User: What chemical problem does this site pose for a nanobody?

Advisor: The target is a DUF4160 domain-containing protein from Longimicrobium sp. Its site is a helix with aromatic and small side chains set among charged ones, beside polar loops. A binder has to cover the greasy patches while leaving polar groups with partners or access to water. Every structure and outcome here is computed rather than measured, so real binding may differ.

User: The target sequence is: MPTVLRVADFAFSFYSNEHEPAHVHATNGDGTAVIEIQTGRIMQELGQIRKKDVRRAVVLVAEHKDQLQSAWTDFAFRRGARK

The starting nanobody is: QVQLQESGGGLVQAGGSLRLSCAASERSLSISGMGWFRQGPGKEREFAAAISWSLGSRYYADSVKGRFTISRDNDKNTVYLQMNSLKPDDTAVYYCAALDLGKRSSSDDFSDGFYWGQGTQVTVSS

Predicted complex (target, then binder):
């Protein structure tokens, strides 16, 4: 899963298992926050990511929302090619 | 409940052009982008082109880059696919699709997050 955005110490990426609303994985050195792009809702926290860093990731998702939604469109259409 | 209506398909000689249109039946509150898939004879359905609503970004499969252009109406209910320099390999049923940001859990693929048109045939003769 390629990184679609790098800001601060976070890499933002999409995963292929997409039964959920559009979301992004914000990963730093300690772990990952899984954040719904449209709402900023925290869907999951993985690893040992600190609560202050989860809050920072939510702010960054909101600040880059248009870019993430456009990248999600590209990601979703490329993955929607099934028969 | 959004319904998509494609038009503009048909028969064209190689090197020719066609423009496909796709109109959405009603306002789309959660639609974040629209685009086109195609399925040629004996092939799996593949992505062709998409345009996002948030930035207007346009995305293309490598097989159509430089030849196809996706665009949208200012009223936001219609998208177009301008297809130039058509080749016999472009022969396919072209499906319009609209992406719903609120994608719900159902099956194990992304097609459940789209509204789909019924398809329009494009045939490119040599």
């Amino acid at each position: 899963m390629p990184t679609v955005l790098r800001v601060a110490d976070f890499a933002f990426s999409f995963y292929s298992n997409e039964h959920e609303p559009a979301h992004v994985h914000a990963t730093n050195g300690d772990g990952t926050a899984v954040i719904e792009i449209q709402t900023g809702r925290i869907m999951q926290e993985l690893g040992q990511i600190r609560k202050k860093d989860v809050r920072r990731a939510v702010v960054l998702v909101a600040e880059h929302k248009d870019q993430l939604q456009s990248a999600w469109t590209d990601f979703a259409f490329r993955r929607g090619a099934r028969k | 409940q959004v319904q998509l209506q494609e038009s503009g398909g048909g028969l064209v000689q190689a090197g020719g052009s066609l423009r496909l249109s796709c109109a959405a039946s009603e306002r789309s509150l959660s639609i974040s982008g629209m685009g086109w898939f195609r399925q040629g004879p004996g092939k799996e359905r593949e992505f062709a082109a998409a345009i996002s609503w948030s930035l207007g970004s346009r995305y293309y499969a490598d097989s159509v880059k430089g030849r196809f252009t996706i665009s949208r109406d200012n009223d936001k209910n219609t998208v177009y696919l301008q297809m130039n320099s058509l080749k016999p390999d472009d022969t396919a049923v072209y499906y319009c699709a609209a992406l719903d940001l609120g994608k719900r859990s159902s099956s194990d693929d992304f097609s459940d997050g789209f509204y789909w048109g019924q398809g329009t045939q494009v045939t490119v003769s040599s």

How do they meet?

Advisor: Numbering runs sequentially along each chain, without an antibody scheme. The binder's framework residues Phe37 and Phe47 flank target Phe77. CDR2 hydrogen-bonds to target Asp66 and Ser70, while CDR3 lays Leu99, Leu101, Phe110 and Phe114 along the helix. Each variant is built on the running best, initially this design, and compared with it.

User: What do the binder mutations S32G and S106E do?

Advisor: Predicted affinity is higher, and this becomes the running best. In CDR1, Ser32 only grazes target Thr73, whereas Gly32 hydrogen-bonds to it through the backbone, perhaps helped by glycine's flexibility. In CDR3, Glu106 gives up serine's faint contact with target His19. The new bond is a plausible cause, but neither mutation is tested alone.

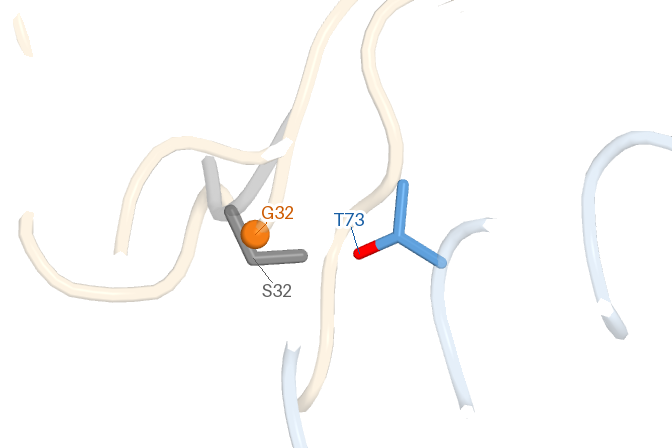
S32G beside target Thr73, with the old side chain gray, the new one orange and target residues blue. Dashes in these pictures mark polar contacts in a single prediction; only those that persist from model to model count as bonds in the text.

User: How about L55F with S107L?

Advisor: The pair is predicted to weaken binding. Phe55 trades leucine's contact with target Ser70 for Gln67, and binder Ser54 loses its hydrogen bonds to target Asp66 and Ser70, though others form nearby. The ring may fit this polar stretch poorly. Leu107 remains peripheral.

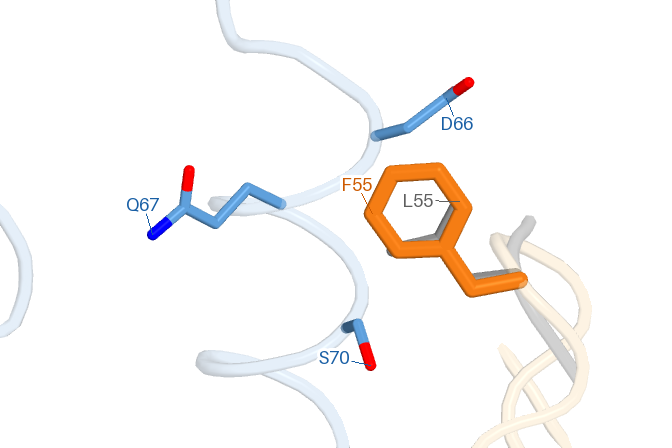
L55F with target Asp66, Gln67 and Ser70.

User: And A97L with D108A?

Advisor: This is expected to be a weaker binder. Leu97 presses against target Phe77, which alanine only brushes, and position 108 has no lasting contact either way. Extra hydrophobic contact need not help if it crowds a ring that is already enclosed.

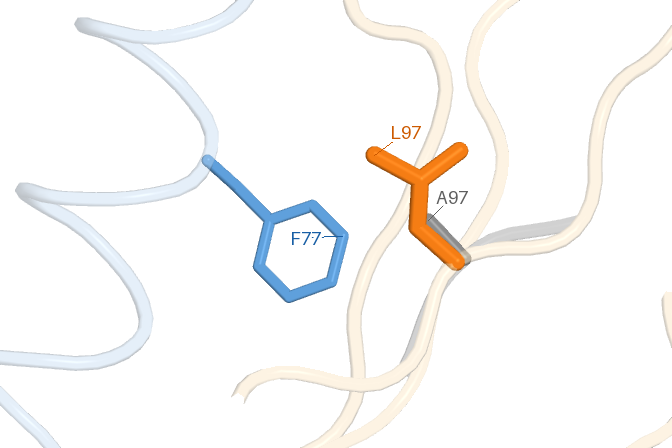
A97L next to target Phe77.

User: What happens with G102F and D109Y?

Advisor: They are predicted to be neutral, so the running best stands. Phe102 settles against target Gln38, while Tyr109 loses aspartate's contact with target Lys83. The gain and loss may cancel, or both may matter little.

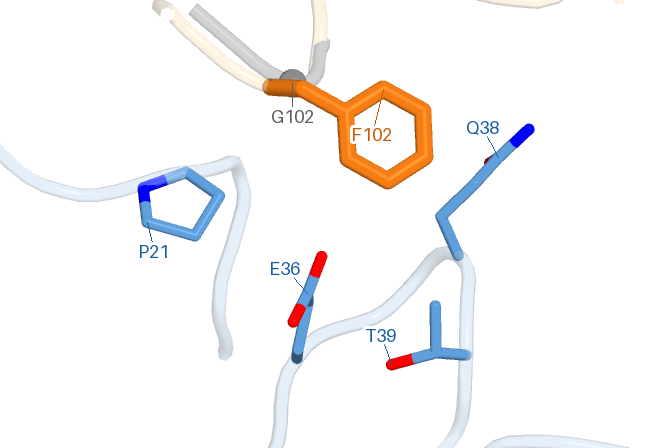
G102F among target Pro21, Glu36, Gln38 and Thr39.

User: Suppose G102F comes with G35K instead?

Advisor: Predicted affinity is far lower, and no reliable binding arrangement emerges. Since Phe102 is tolerated in the previous variant, suspicion falls on Lys35. Binder Gly35 lies by target Phe77, where a long, charged side chain probably finds neither room nor water.

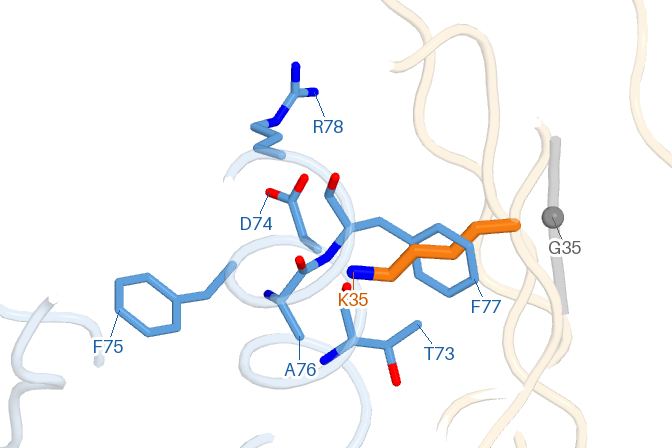
G35K overlaid on the earlier pose, with target Thr73 through Arg78.

User: What about S52L and L99V?

Advisor: These are predicted to be deleterious. Ser52 hydrogen-bonds to target Ser70; leucine cannot, and instead meets Thr73, Asp74 and Phe77. Val99 keeps target Thr73 and Ala76 and adds Phe77. The whole binder shifts, separating its Phe47 from target Arg78, which suggests the new contacts come at the expense of the original fit.

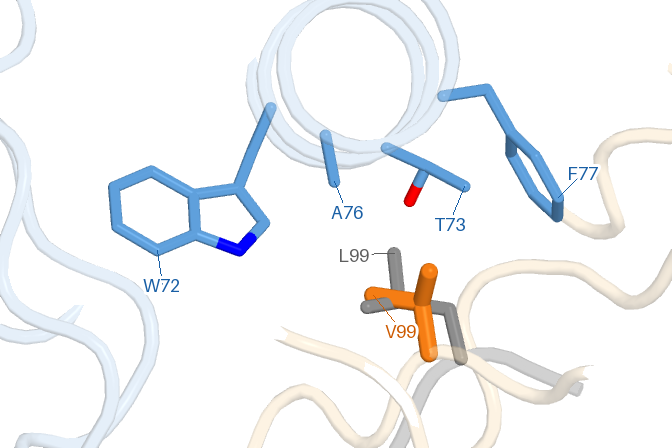
L99V with target Trp72, Thr73, Ala76 and Phe77.

User: How do L55Q, Y59L and A97G fare?

Advisor: The variant is expected to be a much weaker binder, with no dependable placement on the target. It removes Leu55, which covers target Asp66 and Ser70, and Tyr59, which hydrogen-bonds to the Ser70 backbone and leans on Asp74. It also trims the methyl near target Phe77. The blame cannot be apportioned.

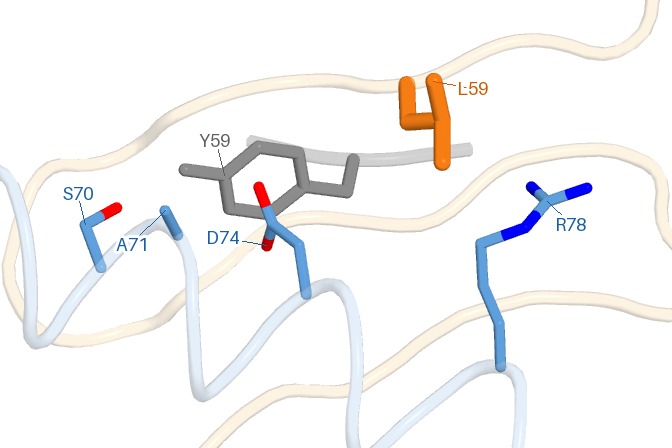
Y59L with target Ser70, Ala71, Asp74 and Arg78.

User: And D108Q with F114L?

Advisor: Binding is predicted to weaken. Phe114 spans target Ala76 and Phe77, but leucine reaches only Phe77. Position 108 stays out of steady contact, so the smaller hydrophobic cover is the likelier cause. Binder Asp112 also approaches the like-charged target Glu18.

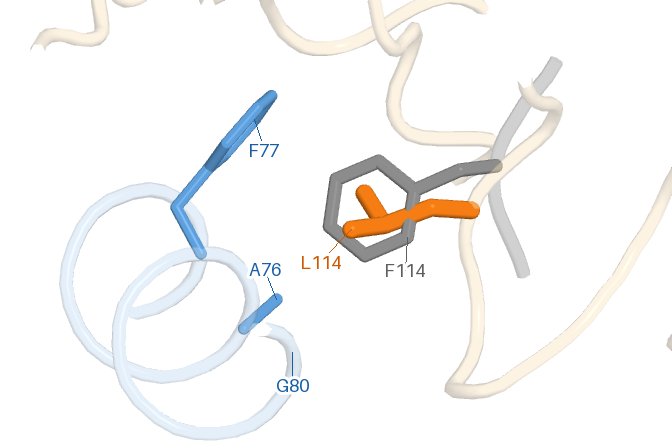
F114L with target Ala76, Phe77 and Gly80.

User: What do L29F and S107D do?

Advisor: Predicted affinity is about the same. Either residue at 29 merely skims target Gln38, and Asp107 drops serine's light contacts with target Glu18 and His19. Binder Phe110 also leaves target Arg79, so that contact seems dispensable.

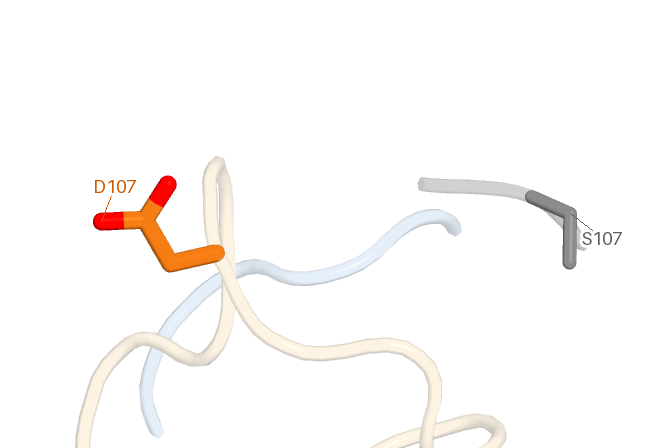
S107D, with the old binder overlaid on the new pose and no target residue close enough to draw.

User: What about L29S, S107G and D108G?

Advisor: Together they are predicted to be neutral. Ser29 still just reaches target Gln38, Gly107 has no steady partner, and Gly108 comes lightly against target His19. These side chains apparently contribute little at the rim.

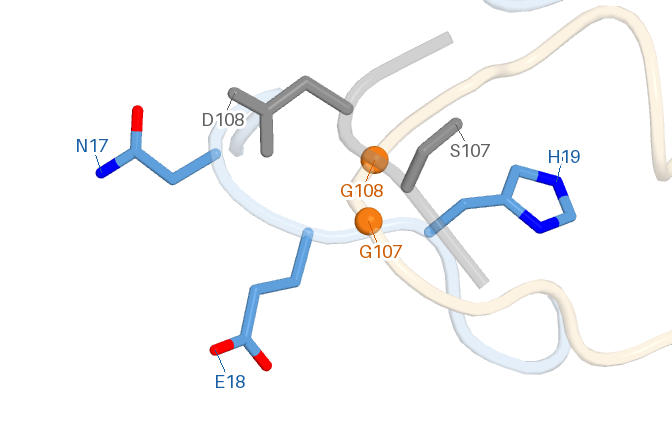
D108G and S107G near target Asn17, Glu18 and His19.

User: And S57R with F110L?

Advisor: Predicted affinity is essentially unchanged. Arg57, like serine, hardly meets target Ser70. Yet Leu110 abandons the ring's contacts with target Ser16, Glu18, Trp72, Phe75 and Arg79, and binder Ser54 swaps its hydrogen bonds to target Asp66 and Ser70 for Gln69. The contacts do not explain why this costs so little.

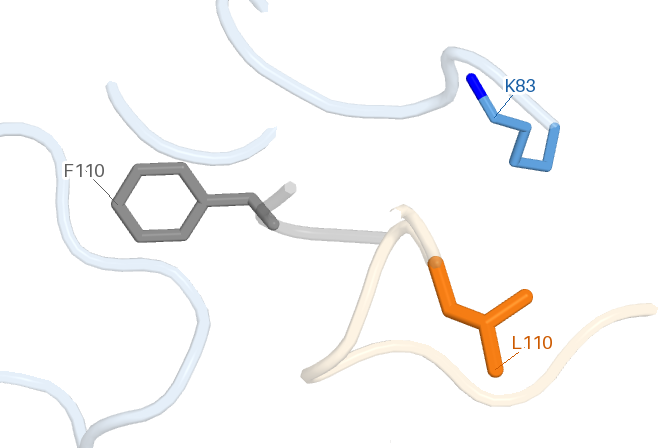
F110L with target Lys83, the old binder overlaid on the new pose.

User: What if D109S accompanies F114L?

Advisor: That combination is predicted to be deleterious. Ser109 lets go of target Lys83, and Leu114 again misses target Ala76. Losing Lys83 is tolerated in an earlier variant, whereas both variants with Leu114 fall behind, pointing to a preference for the broad ring.

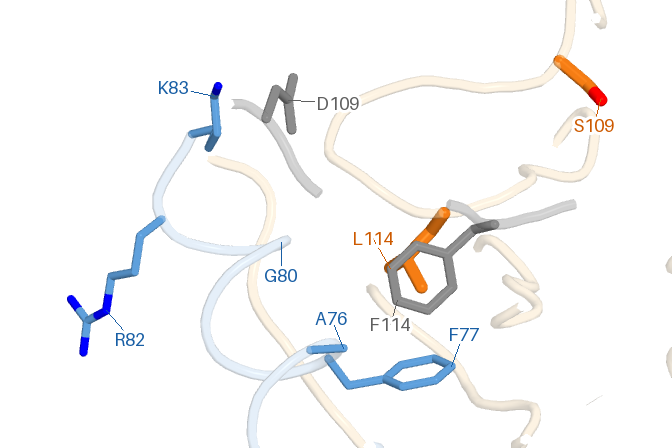
F114L and D109S with target Ala76, Phe77, Gly80, Arg82 and Lys83.

User: How about G35I and L55R?

Advisor: They are predicted to weaken binding sharply, leaving the complex's geometry uncertain. Arginine replaces the leucine lying on target Asp66 and Ser70, and isoleucine adds bulk by target Phe77. With both charged and hydrophobic replacements of Gly35 faring badly, space may be the limit, though Arg55 could contribute.

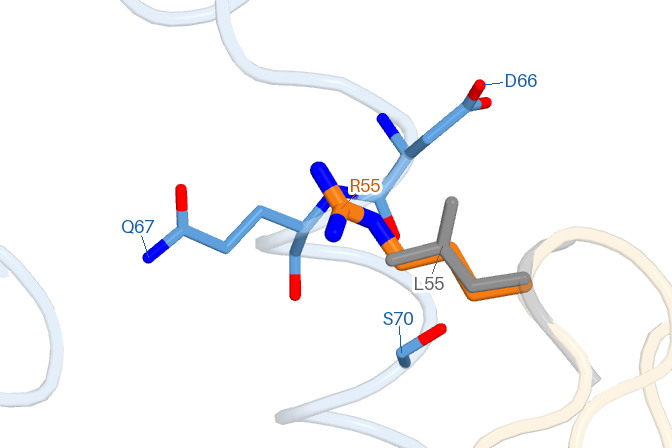
L55R overlaid on the earlier pose, with target Asp66, Gln67 and Ser70.

User: What comes of G33Q and S111T?

Advisor: Predicted affinity is much lower, and the binder finds no convincing position. Gly33 sits close to target Thr73 and Phe77, while Ser111 brushes target Gly80 and Lys83. Glutamine is the larger change and may collide with the helix, but that is an inference.

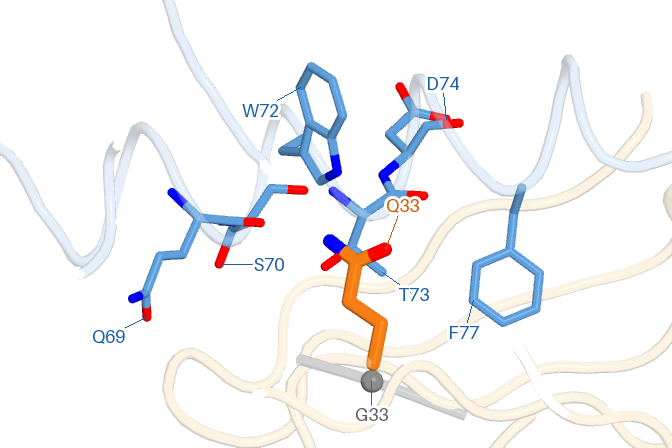
G33Q overlaid on the earlier pose, with target Gln69, Ser70, Trp72, Thr73, Asp74 and Phe77.

User: And S54I with S111G?

Advisor: A weaker binder is expected. Ile54 still touches target Asp66 but lacks the hydroxyl that bonds to its backbone and to Ser70. Gly111 sheds only faint contacts, so the loss of a polar side chain at 54 is the likelier explanation.

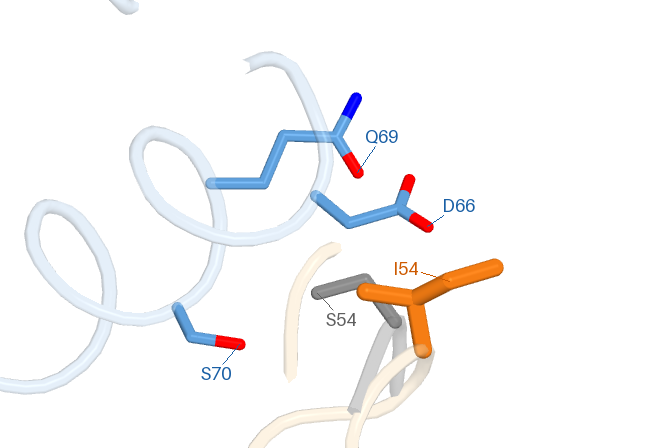
S54I with target Asp66, Gln69 and Ser70.

User: What about R104N and S111Q?

Advisor: The predicted effect is neutral. Arg104's salt bridge to target Glu20 and contact with Pro21 give way to a hydrogen bond from Asn104 to the target's Glu18 backbone. Gln111 has no lasting partner. Binder Asp112 again nears target Glu18, so that repulsion alone probably does not explain the Leu114 results.

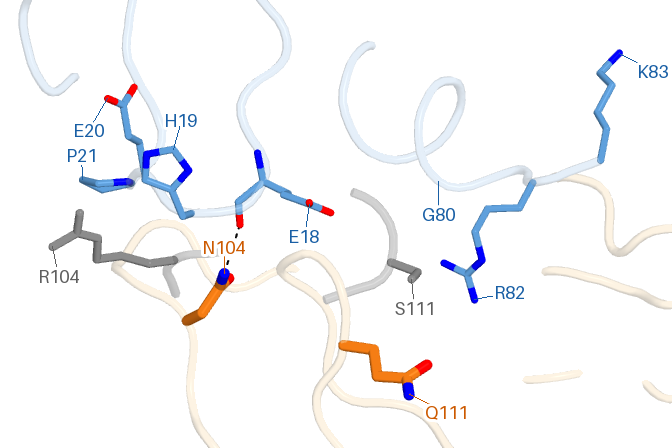
R104N and S111Q with target Glu18 through Pro21, Gly80, Arg82 and Lys83.

User: How do L101F, D108G and D109Y fare?

Advisor: They are predicted to strengthen binding and join the running best. Phe101 keeps leucine's backbone hydrogen bond with target Ala22 and its contacts with Gln38 and Gln69, and adds Trp72. Gly108 grazes target Asn17 and His19, while Tyr109 retains Lys83. Both appear in neutral variants, making the aromatic contact with Trp72 the leading explanation, though it is not isolated.

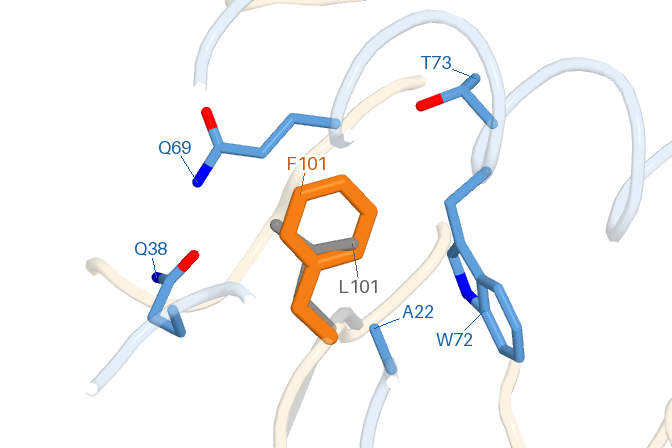
L101F with target Ala22, Gln38, Gln69, Trp72 and Thr73.

User: What happens with S52L and Y59F?

Advisor: This is expected to be a far weaker binder. Both mutations remove hydroxyls that hydrogen-bond to target Ser70, one to its side chain and one to its backbone. The replacements still touch Ser70, probably leaving it covered but short of partners. Binder Gly32 and Ser54 also lose their bonds to target Thr73 and Asp66, respectively.

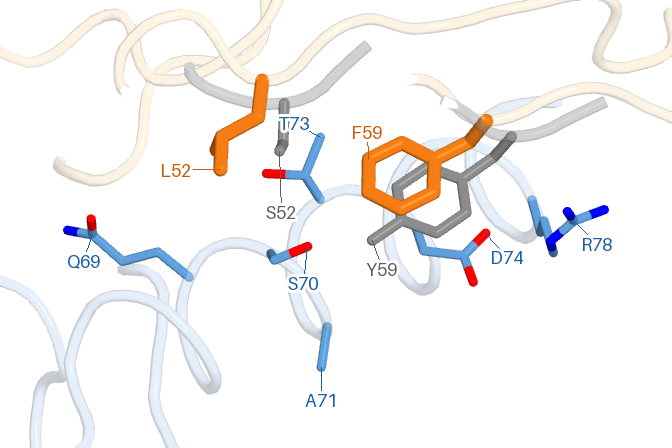
Y59F and S52L with target Gln69, Ser70, Ala71, Thr73, Asp74 and Arg78.

User: And G102S with G113L?

Advisor: The pair is predicted to be beneficial and is carried forward. Ser102 skims target Pro21 as glycine does, Leu113 gains light contact with target Glu18 and Trp72, and binder Gly32 loses its bond to Thr73. These contacts hardly explain the gain; replacing glycines may stiffen CDR3.

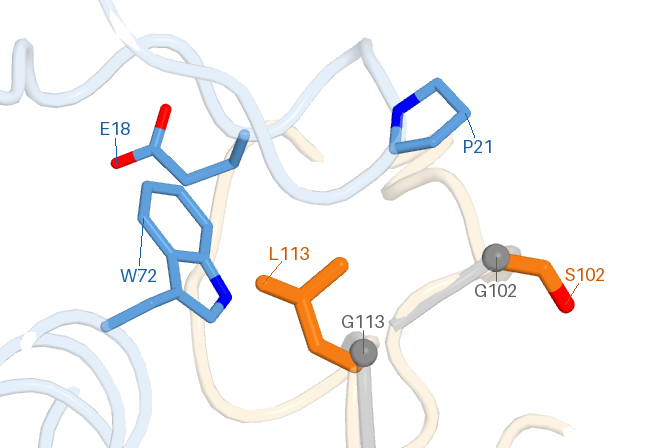
G113L and G102S with target Glu18, Pro21 and Trp72.

User: Which design is best overall?

Advisor: That last variant, whose predicted affinity is far higher than the start's and whose interface is modelled with confidence. It carries S32G, L101F, G102S, S106E, D108G, D109Y and G113L.

Its sequence is: QVQLQESGGGLVQAGGSLRLSCAASERSLSIGGMGWFRQGPGKEREFAAAISWSLGSRYYADSVKGRFTISRDNDKNTVYLQMNSLKPDDTAVYYCAALDFSKRSESGYFSDLFYWGQGTQVTVSS

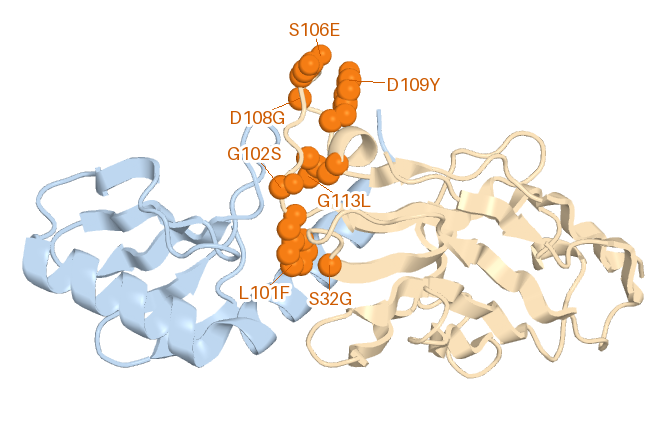
The final complex, with the target pale blue, the binder pale orange and side chains that differ from the start as orange spheres.

User: So what does this target want from a binder?

Advisor: The predictions favor a close hydrophobic fit around target Ala76 and Phe77, supplied by binder Phe37, Phe47, Leu99 and Phe114, with small residues at 33, 35 and 97 leaving room. Around target Asp66 and Ser70, they favor hydroxyls at binder 52, 54 and 59, with leucine at 55. A ring at binder 101 appears to suit target Trp72, and serine at 102 with leucine at 113 is favored as a pair.

Binder positions 29, 104 and 107 to 109 look tolerant, as does 110 despite its broad contact. Most of these preferences are inferred from combined mutations, but they argue against adding bulk beside target Phe77, shrinking binder Phe114, or replacing the hydroxyls around target Ser70 with hydrophobic groups.